# Side-chain requirements of a nanobody against an Acinetobacter LprI-like protein

The starting design is a nanobody that sits against the helices and C-terminal tail of an Acinetobacter protein containing a lysozyme inhibitor LprI-like N-terminal domain. All complexes are modelled and all binding outcomes predicted, not measured.

Target: MYLKYWALGLVLALPIQAQAMGYSTDYISCMNAAGTHSASLANCMQSEFSKQDDRLKSLFKQTLDLYSDKEKKAQKKYQKQWLKQRSQQCDKAQKSVSDDYKMKYYNCALKQTVNRANSLEKLTYRL

Starting design: DVQLQASGGGSVQAGGSLRLSCVASQNILSFYAMGWYRQVPGSQRERVALIGRRRIIYAGSVEGRFTISRDNAKNSIYLQMNNLKPEDSAVYYCRANSRDTYWGQGTQVTVSS

Structure prediction before any mutation:
């Protein structure tokens, strides 16, 4: 239920607001340059997804190291299931064979991946 | 640029105790976790004890015998090792985590029969 848009507030030396959502500055520049061109938007999203997926893998490894050996097994299982669910949900967004399909898939996958990575980052400071 | 200085190792007979110390060059509140790892030649480093923001985790082999603690004012963590066994002999490393992982120099612990 936290949809806080405020992120904005104090945090925000900046740019960090863009970075407090987790997205790279390259992504923001790419999206701005693409305007409304679906193929260009899809390329921006795909490139950022690759970066955010790598970030997610790194953060998962970091958080995993904060669990007991017994807990690590359950966390690995959950992450594997989460990755499968991301793929399944974002495949359902793709009913077209056009550039809209690529954009719809990567918009879904990027958003979910950034949100998960942000959650893991916060978790490392609460465990 | 983060430095971790570990000390307190030495030789002790089985059943004895040692206390390891690790002093960080910066405020340890900037780390989300610190801990102790150990390594014997030919093996991977294994986690012995870890202290996070809210949690403490021990390896099963040391639980009940070892206690990790943190002193924020001294930018230090400690490992109290009681009832030491020969299989506890290893080089012990201090580790701290933020965005990056930092390791200290090891301190040798040797437990003789």
């Amino acid at each position: 239920m936290y949809l806080k848009y405020w992120a904005l507030g104090l945090v925000l030396a900046l740019p960090i607001q863009a970075q407090a959502m987790g997205y790279s500055t390259d992504y923001i520049s790419c999206m701005n340059a693409a305007g409304t061109h679906s193929a260009s938007l899809a390329n921006c999203m795909q490139s950022e997804f690759s970066k955010q997926d790598d970030r997610l893998k790194s953060l998962f490894k970091q958080t995993l190291d904060l669990y007991s050996d017994k807990e690590k097994k359950a966390q690995k299982k959950y992450q594997k299931q989460w990755l499968k669910q991301r793929s399944q949900q974002c495949d359902k967004a793709q009913k077209s064979v056009s550039d809209d399909y690529k954009m719809k898939y990567y918009n879904c996958a990027l958003k979910q991946t950034v949100n998960r990575a942000n959650s893991l980052e916060k978790l490392t400071y609460r465990l | 640029d983060v430095q971790l200085q570990a000390s307190g190792g030495g030789s002790v007979q089985a059943g004895g105790s040692l206390r390891l110390s690790c002093v960080a060059s910066q405020n340890i509140l900037s780390f989300y976790a610190m801990g102790w790892y150990r390594q014997v030649p030919g093996s991977q480093r294994e986690r012995v004890a870890l202290i996070g923001r809210r949690r403490i985790i021990y390896a099963g082999s040391v639980e009940g015998r070892f206690t990790i603690s943190r002193d924020n004012a001294k930018n230090s963590i400690y490992l109290q090792m009681n009832n030491l066994k020969p299989e506890d002999s290893a080089v012990y490393y201090c580790r701290a985590n933020s965005r990056d992982t930092y390791w200290g120099q090891g301190t040798q612990v040797t437990v003789s029969s």

Numbering is sequential along each chain, not by an antibody scheme. The binder's CDR2 meets target L66 to S68 and the tail ending at L127, while CDR1 reaches target Q62. Binder Y37 and R95 engage target D65, and binder R47 and R55 form salt bridges with target D69 and E71, respectively. Each trial modifies the parent sequence, the best design so far.

## R95F

Binder R95, in CDR3, pairs with target D65. Swap in R95F and the binder is predicted to bind much like the parent sequence, which is retained. Phenylalanine only grazes D65, but new contacts elsewhere, including binder A33 against target L66, may offset the lost salt bridge.

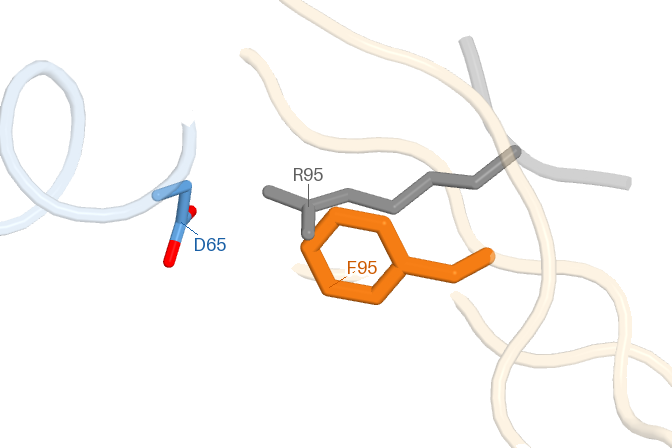
R95F beside target D65, with the old side chain gray, the new one orange and target residues blue. Here and below, any dashes link polar atoms that lie close in one sampled model; the text counts only contacts that most of the models share.

## I57V

Binder I57, in CDR2, rests on target Y67 and S68. The I57V variant's predicted affinity is higher, and it becomes the parent sequence. Valine contacts target L66 and Y67, and binder R55 gains a backbone hydrogen bond with target L127, suggesting that the loop settles differently.

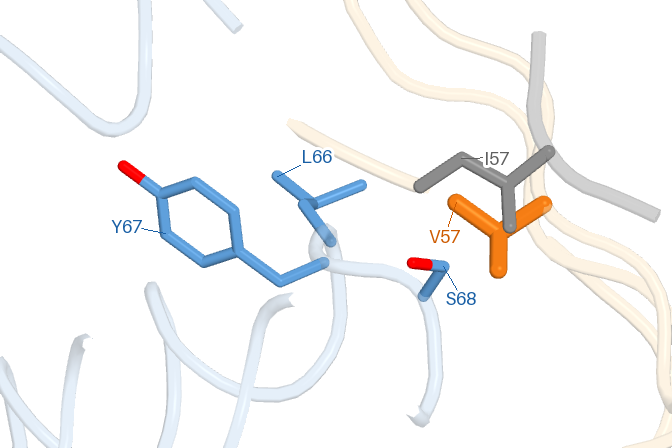
I57V with target L66, Y67 and S68.

## R99D

Binder R99, in CDR3, brushes target Q62. With R99D, the binder likely ranks alongside the parent sequence, which stays. Aspartate finds no lasting contact, so charge here seems to matter little.

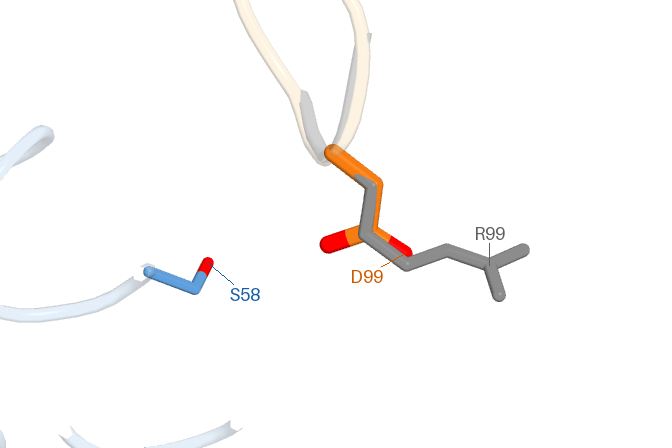
R99D near target S58, with the old binder laid onto the new pose.

## A33V+R99D

R99D returns with a substitution at CDR1 residue A33, which lightly touches target L66. For A33V+R99D, predicted binding is lower. V33 presses against L66, while neighbouring binder Y32 loses its hydrogen bond to target Q62 and its packing against L66 and Y125. Since R99D alone is neutral, valine is the probable cause, perhaps by displacing Y32.

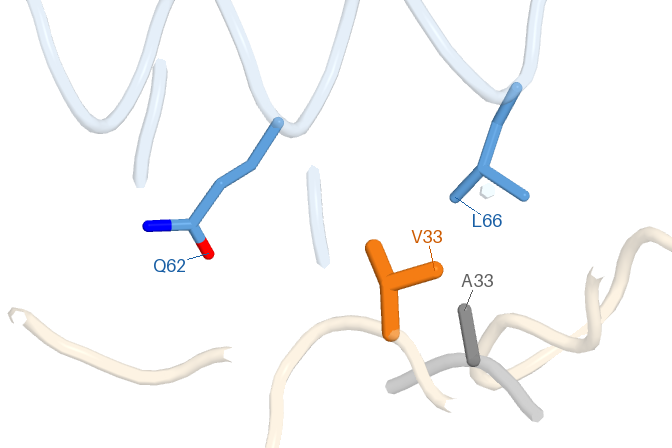
A33V with target Q62 and L66.

## Y32S+G52L

Binder Y32 hydrogen-bonds to target Q62 and lies against L66, T124 and Y125; binder G52, in CDR2, skims target L66 and L127. Engineered into the parent sequence, Y32S+G52L greatly loosens predicted binding. No reliable pose emerges, so losing the ring and crowding the glycine site both remain possible causes.

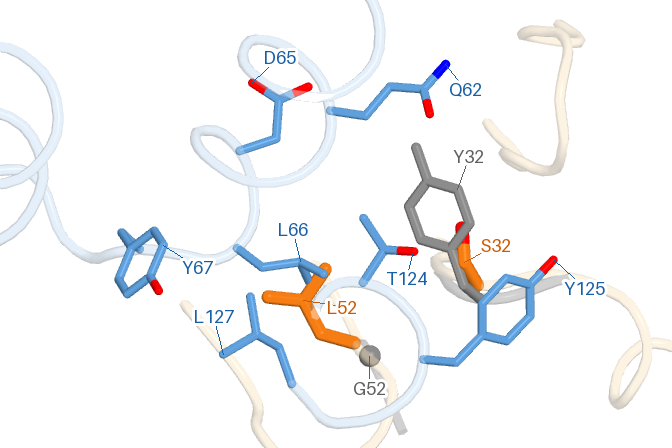
Y32S+G52L laid onto the earlier pose, near target Q62, L66, Y125 and L127.

## Y32F+L50F

Binder Y32 donates or accepts a hydrogen bond at target Q62, and CDR2 residue L50 leans on target D65 and L66. The computed verdict on Y32F+L50F is improved binding, and both substitutions carry forward. F32 nestles against target Q62 and T124 without the hydrogen bond, and F50 against D65. In the framework, Y37 regains its hydrogen bond to D65 and R47 adds one to the backbone of target L64. The rings may seat this face better, though their contributions cannot be separated.

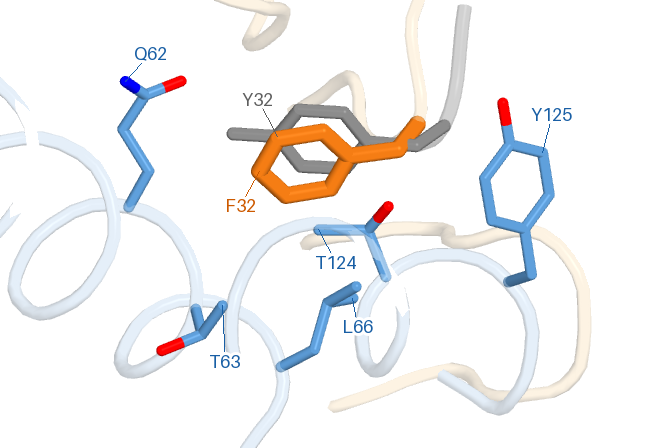
Y32F with target Q62, T63, L66, T124 and Y125.

## G52M+V57N

Binder G52 lies just within reach of target L66 and L127, and binder V57 contacts target L66 and Y67. Swap in G52M+V57N and the nanobody ends up a far weaker predicted binder, without a dependable pose. Methionine may not fit, or polar asparagine may suit the hydrophobic patch poorly.

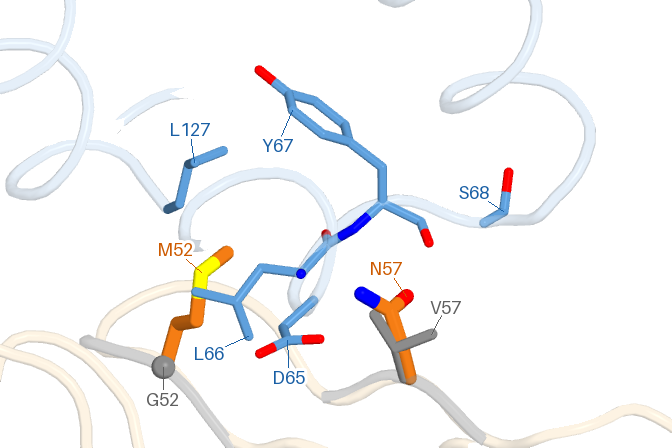
G52M+V57N laid onto the earlier pose, near target L66, Y67 and L127.

## V57I+T101V

Binder V57 rests on target L66 and Y67, and CDR3 residue T101 on target Q62. The modelled affinity of V57I+T101V is higher, making it the parent sequence. Both positions keep their partners, while binder R99 gains contact with target R55. Because isoleucine fared worse than valine earlier, replacing threonine's hydroxyl with a methyl is a plausible source of the gain, but the background has changed and T101V is not isolated.

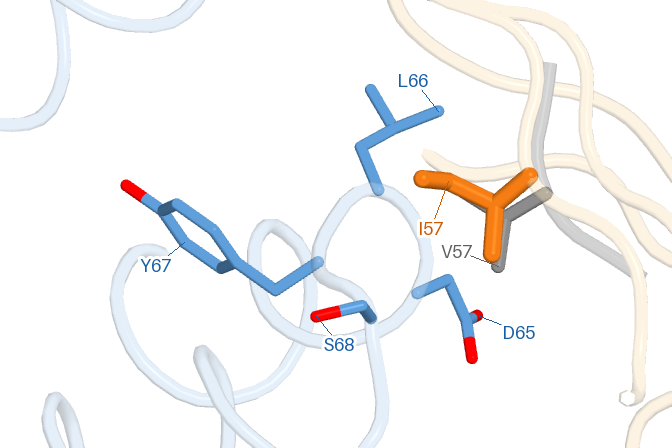
V57I with target D65, L66, Y67 and S68.

## R55W+S98Y

Binder R55 forms a salt bridge with target E71 and hydrogen-bonds to the backbones of L66 and L127; binder S98 grazes target Q62. With R55W+S98Y, the binder is expected to rank far below the parent sequence. Its placement is uncertain. Losing the arginine's polar network is a reasonable explanation, although the bulky tyrosine could contribute.

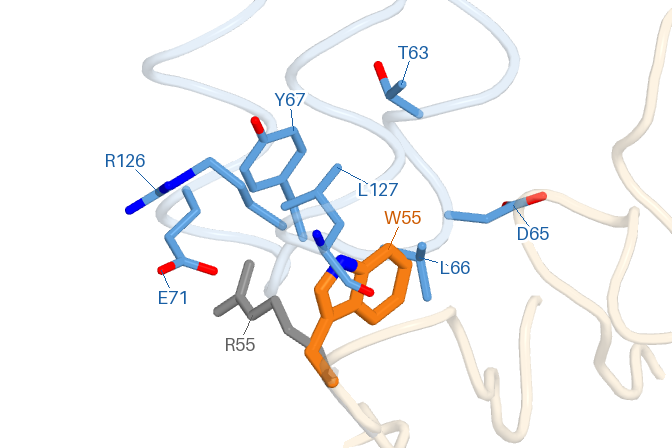
R55W laid onto the earlier pose, near target L66, E71 and L127.

## N97Y

Binder N97, in CDR3, hydrogen-bonds to target D65 and the backbone of Q62. For N97Y, computed binding is much lower, and no convincing pose remains. A compact amide can link these partners, whereas tyrosine is probably too long for the same space.

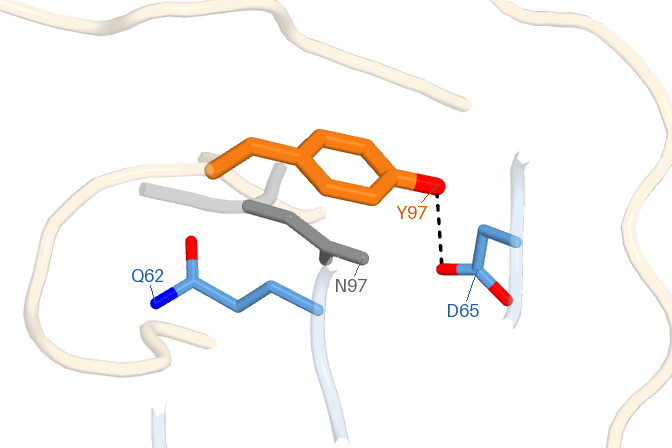
N97Y with target Q62 and D65.

## A33Y+V101T

Binder A33 now sits against target L66, and binder V101 against target Q62. Introducing A33Y+V101T sharply loosens predicted binding. Y33 hydrogen-bonds to target D65 and the Q62 backbone, but binder Y37 loses its bond to D65, binder F32 leaves target Q62 and T63, and T101 has no steady partner. The tyrosine may make its contacts at its neighbours' expense, although either substitution could carry the cost.

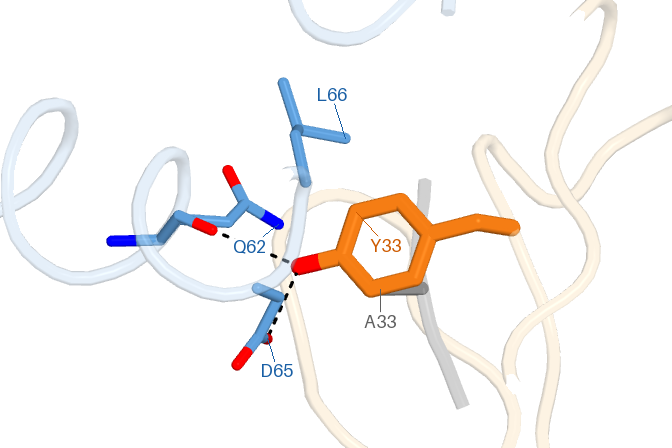
A33Y with target Q62, D65 and L66.

## F32V

Binder F32 covers target Q62, T63 and T124. The predicted verdict on F32V is worsened binding. Valine no longer reaches T63, and binder R53 and N97 lose hydrogen bonds to the target backbone. The broad ring seems to support the surrounding interface better than a short, branched side chain.

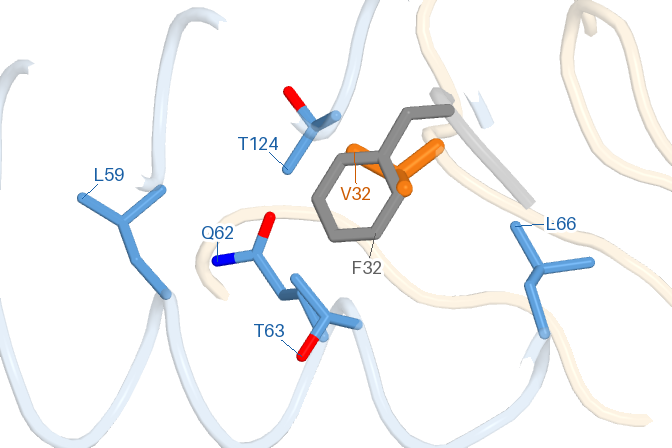
F32V with target L59, Q62, T63, L66 and T124.

## F50W+G52P

Binder F50 lies against target D65, while binder G52 skims target L66 and L127. Swap in F50W+G52P and predicted binding ends up far weaker, with no trustworthy pose. Tryptophan may be too large, or proline may distort CDR2 by restricting its backbone.

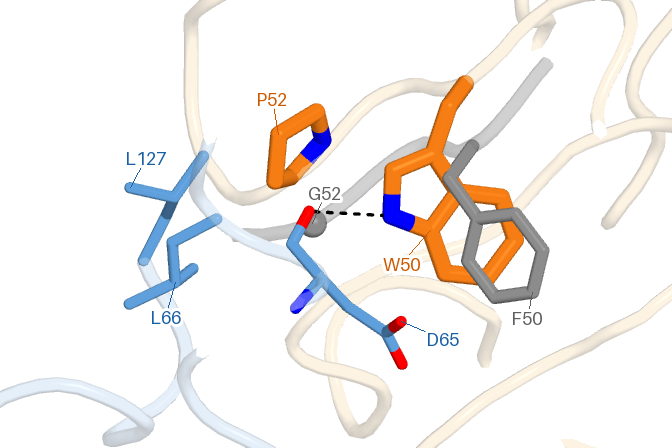
F50W+G52P with target D65, L66 and L127.

## F32Y+A33K

Binder F32 contacts target Q62, T63 and T124, and binder A33 contacts target L66. The F32Y+A33K variant's computed affinity is much lower, and it cannot be placed reliably. Earlier designs accommodate Y32, so suspicion falls on the long, charged lysine beside L66, though it is not tested alone.

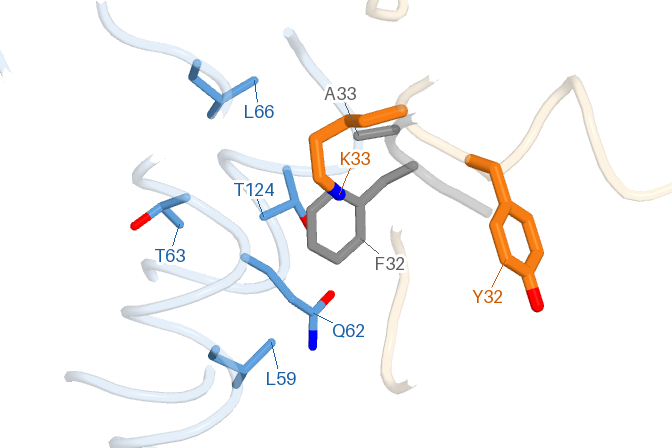
F32Y+A33K with target L59, Q62, T63, L66 and T124.

## R54N+S98G

Binder R54 lies along target R126 and shares a backbone hydrogen bond with L127; binder S98 brushes target Q62. With R54N+S98G, the binder is predicted to rank alongside the parent sequence, which is kept. N54 preserves both contacts and adds a bond to the R126 backbone, while G98 takes over a backbone bond to Q62 from binder R99. Reliance on backbone atoms may explain the tolerance.

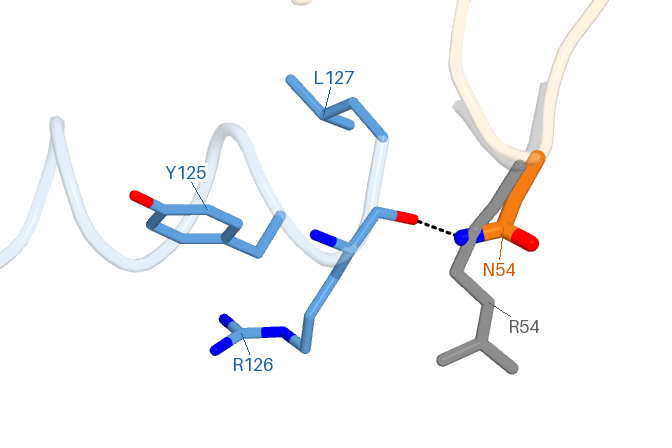
R54N with target Y125, R126 and L127.

## R53K

Binder R53 hydrogen-bonds to the side chain and backbone of target T124, rests on Y125 and pairs backbones with L127. For R53K, modelled binding is lower. Of these contacts, lysine keeps only Y125, suggesting that positive charge alone cannot replace arginine's reach and branched hydrogen-bond donors.

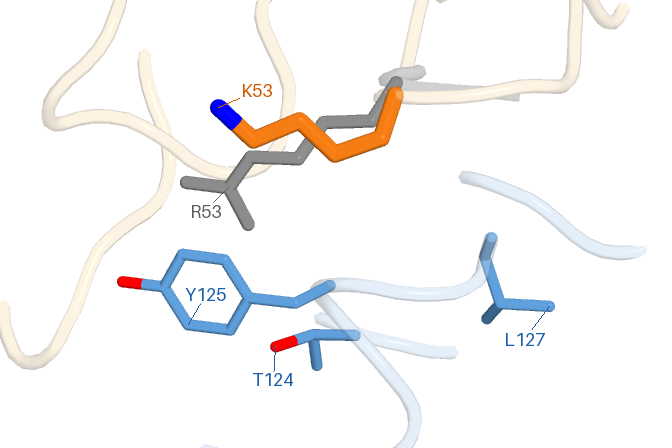
R53K with target T124, Y125 and L127.

## Y32F+L50F+T101V

The best design comes from the V57I+T101V trial and differs from the start by Y32F+L50F+T101V, position 57 having returned to isoleucine. It is predicted to bind far better than the starting design, with moderate confidence in the modelled interface.

Final design: DVQLQASGGGSVQAGGSLRLSCVASQNILSFFAMGWYRQVPGSQRERVAFIGRRRIIYAGSVEGRFTISRDNAKNSIYLQMNNLKPEDSAVYYCRANSRDVYWGQGTQVTVSS

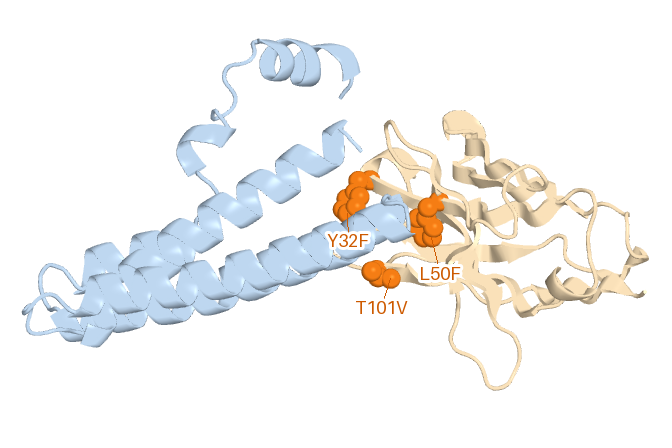
The final complex, with the target pale blue, the binder pale orange and the side chains of Y32F+L50F+T101V as orange spheres.

The predictions favor a binder that combines nonpolar packing with precisely placed polar groups. Binder F32, F50 and V101 together cover target Q62, T63, D65 and T124, while isoleucine or valine at binder position 57 meets target L66 and Y67. The favored polar anchors are binder R53 at target T124, binder N97 between target Q62 and D65, and probably binder R55 at target E71. Framework Y37 and R47 also make polar contacts but are never varied.

Binder positions 54, 95 and 99 tolerate the substitutions tried, and 98 accepts glycine. The predictions argue against shrinking position 32 or enlarging 33 or 97. Glycine is the safest choice at 52, although every replacement there accompanies another substitution.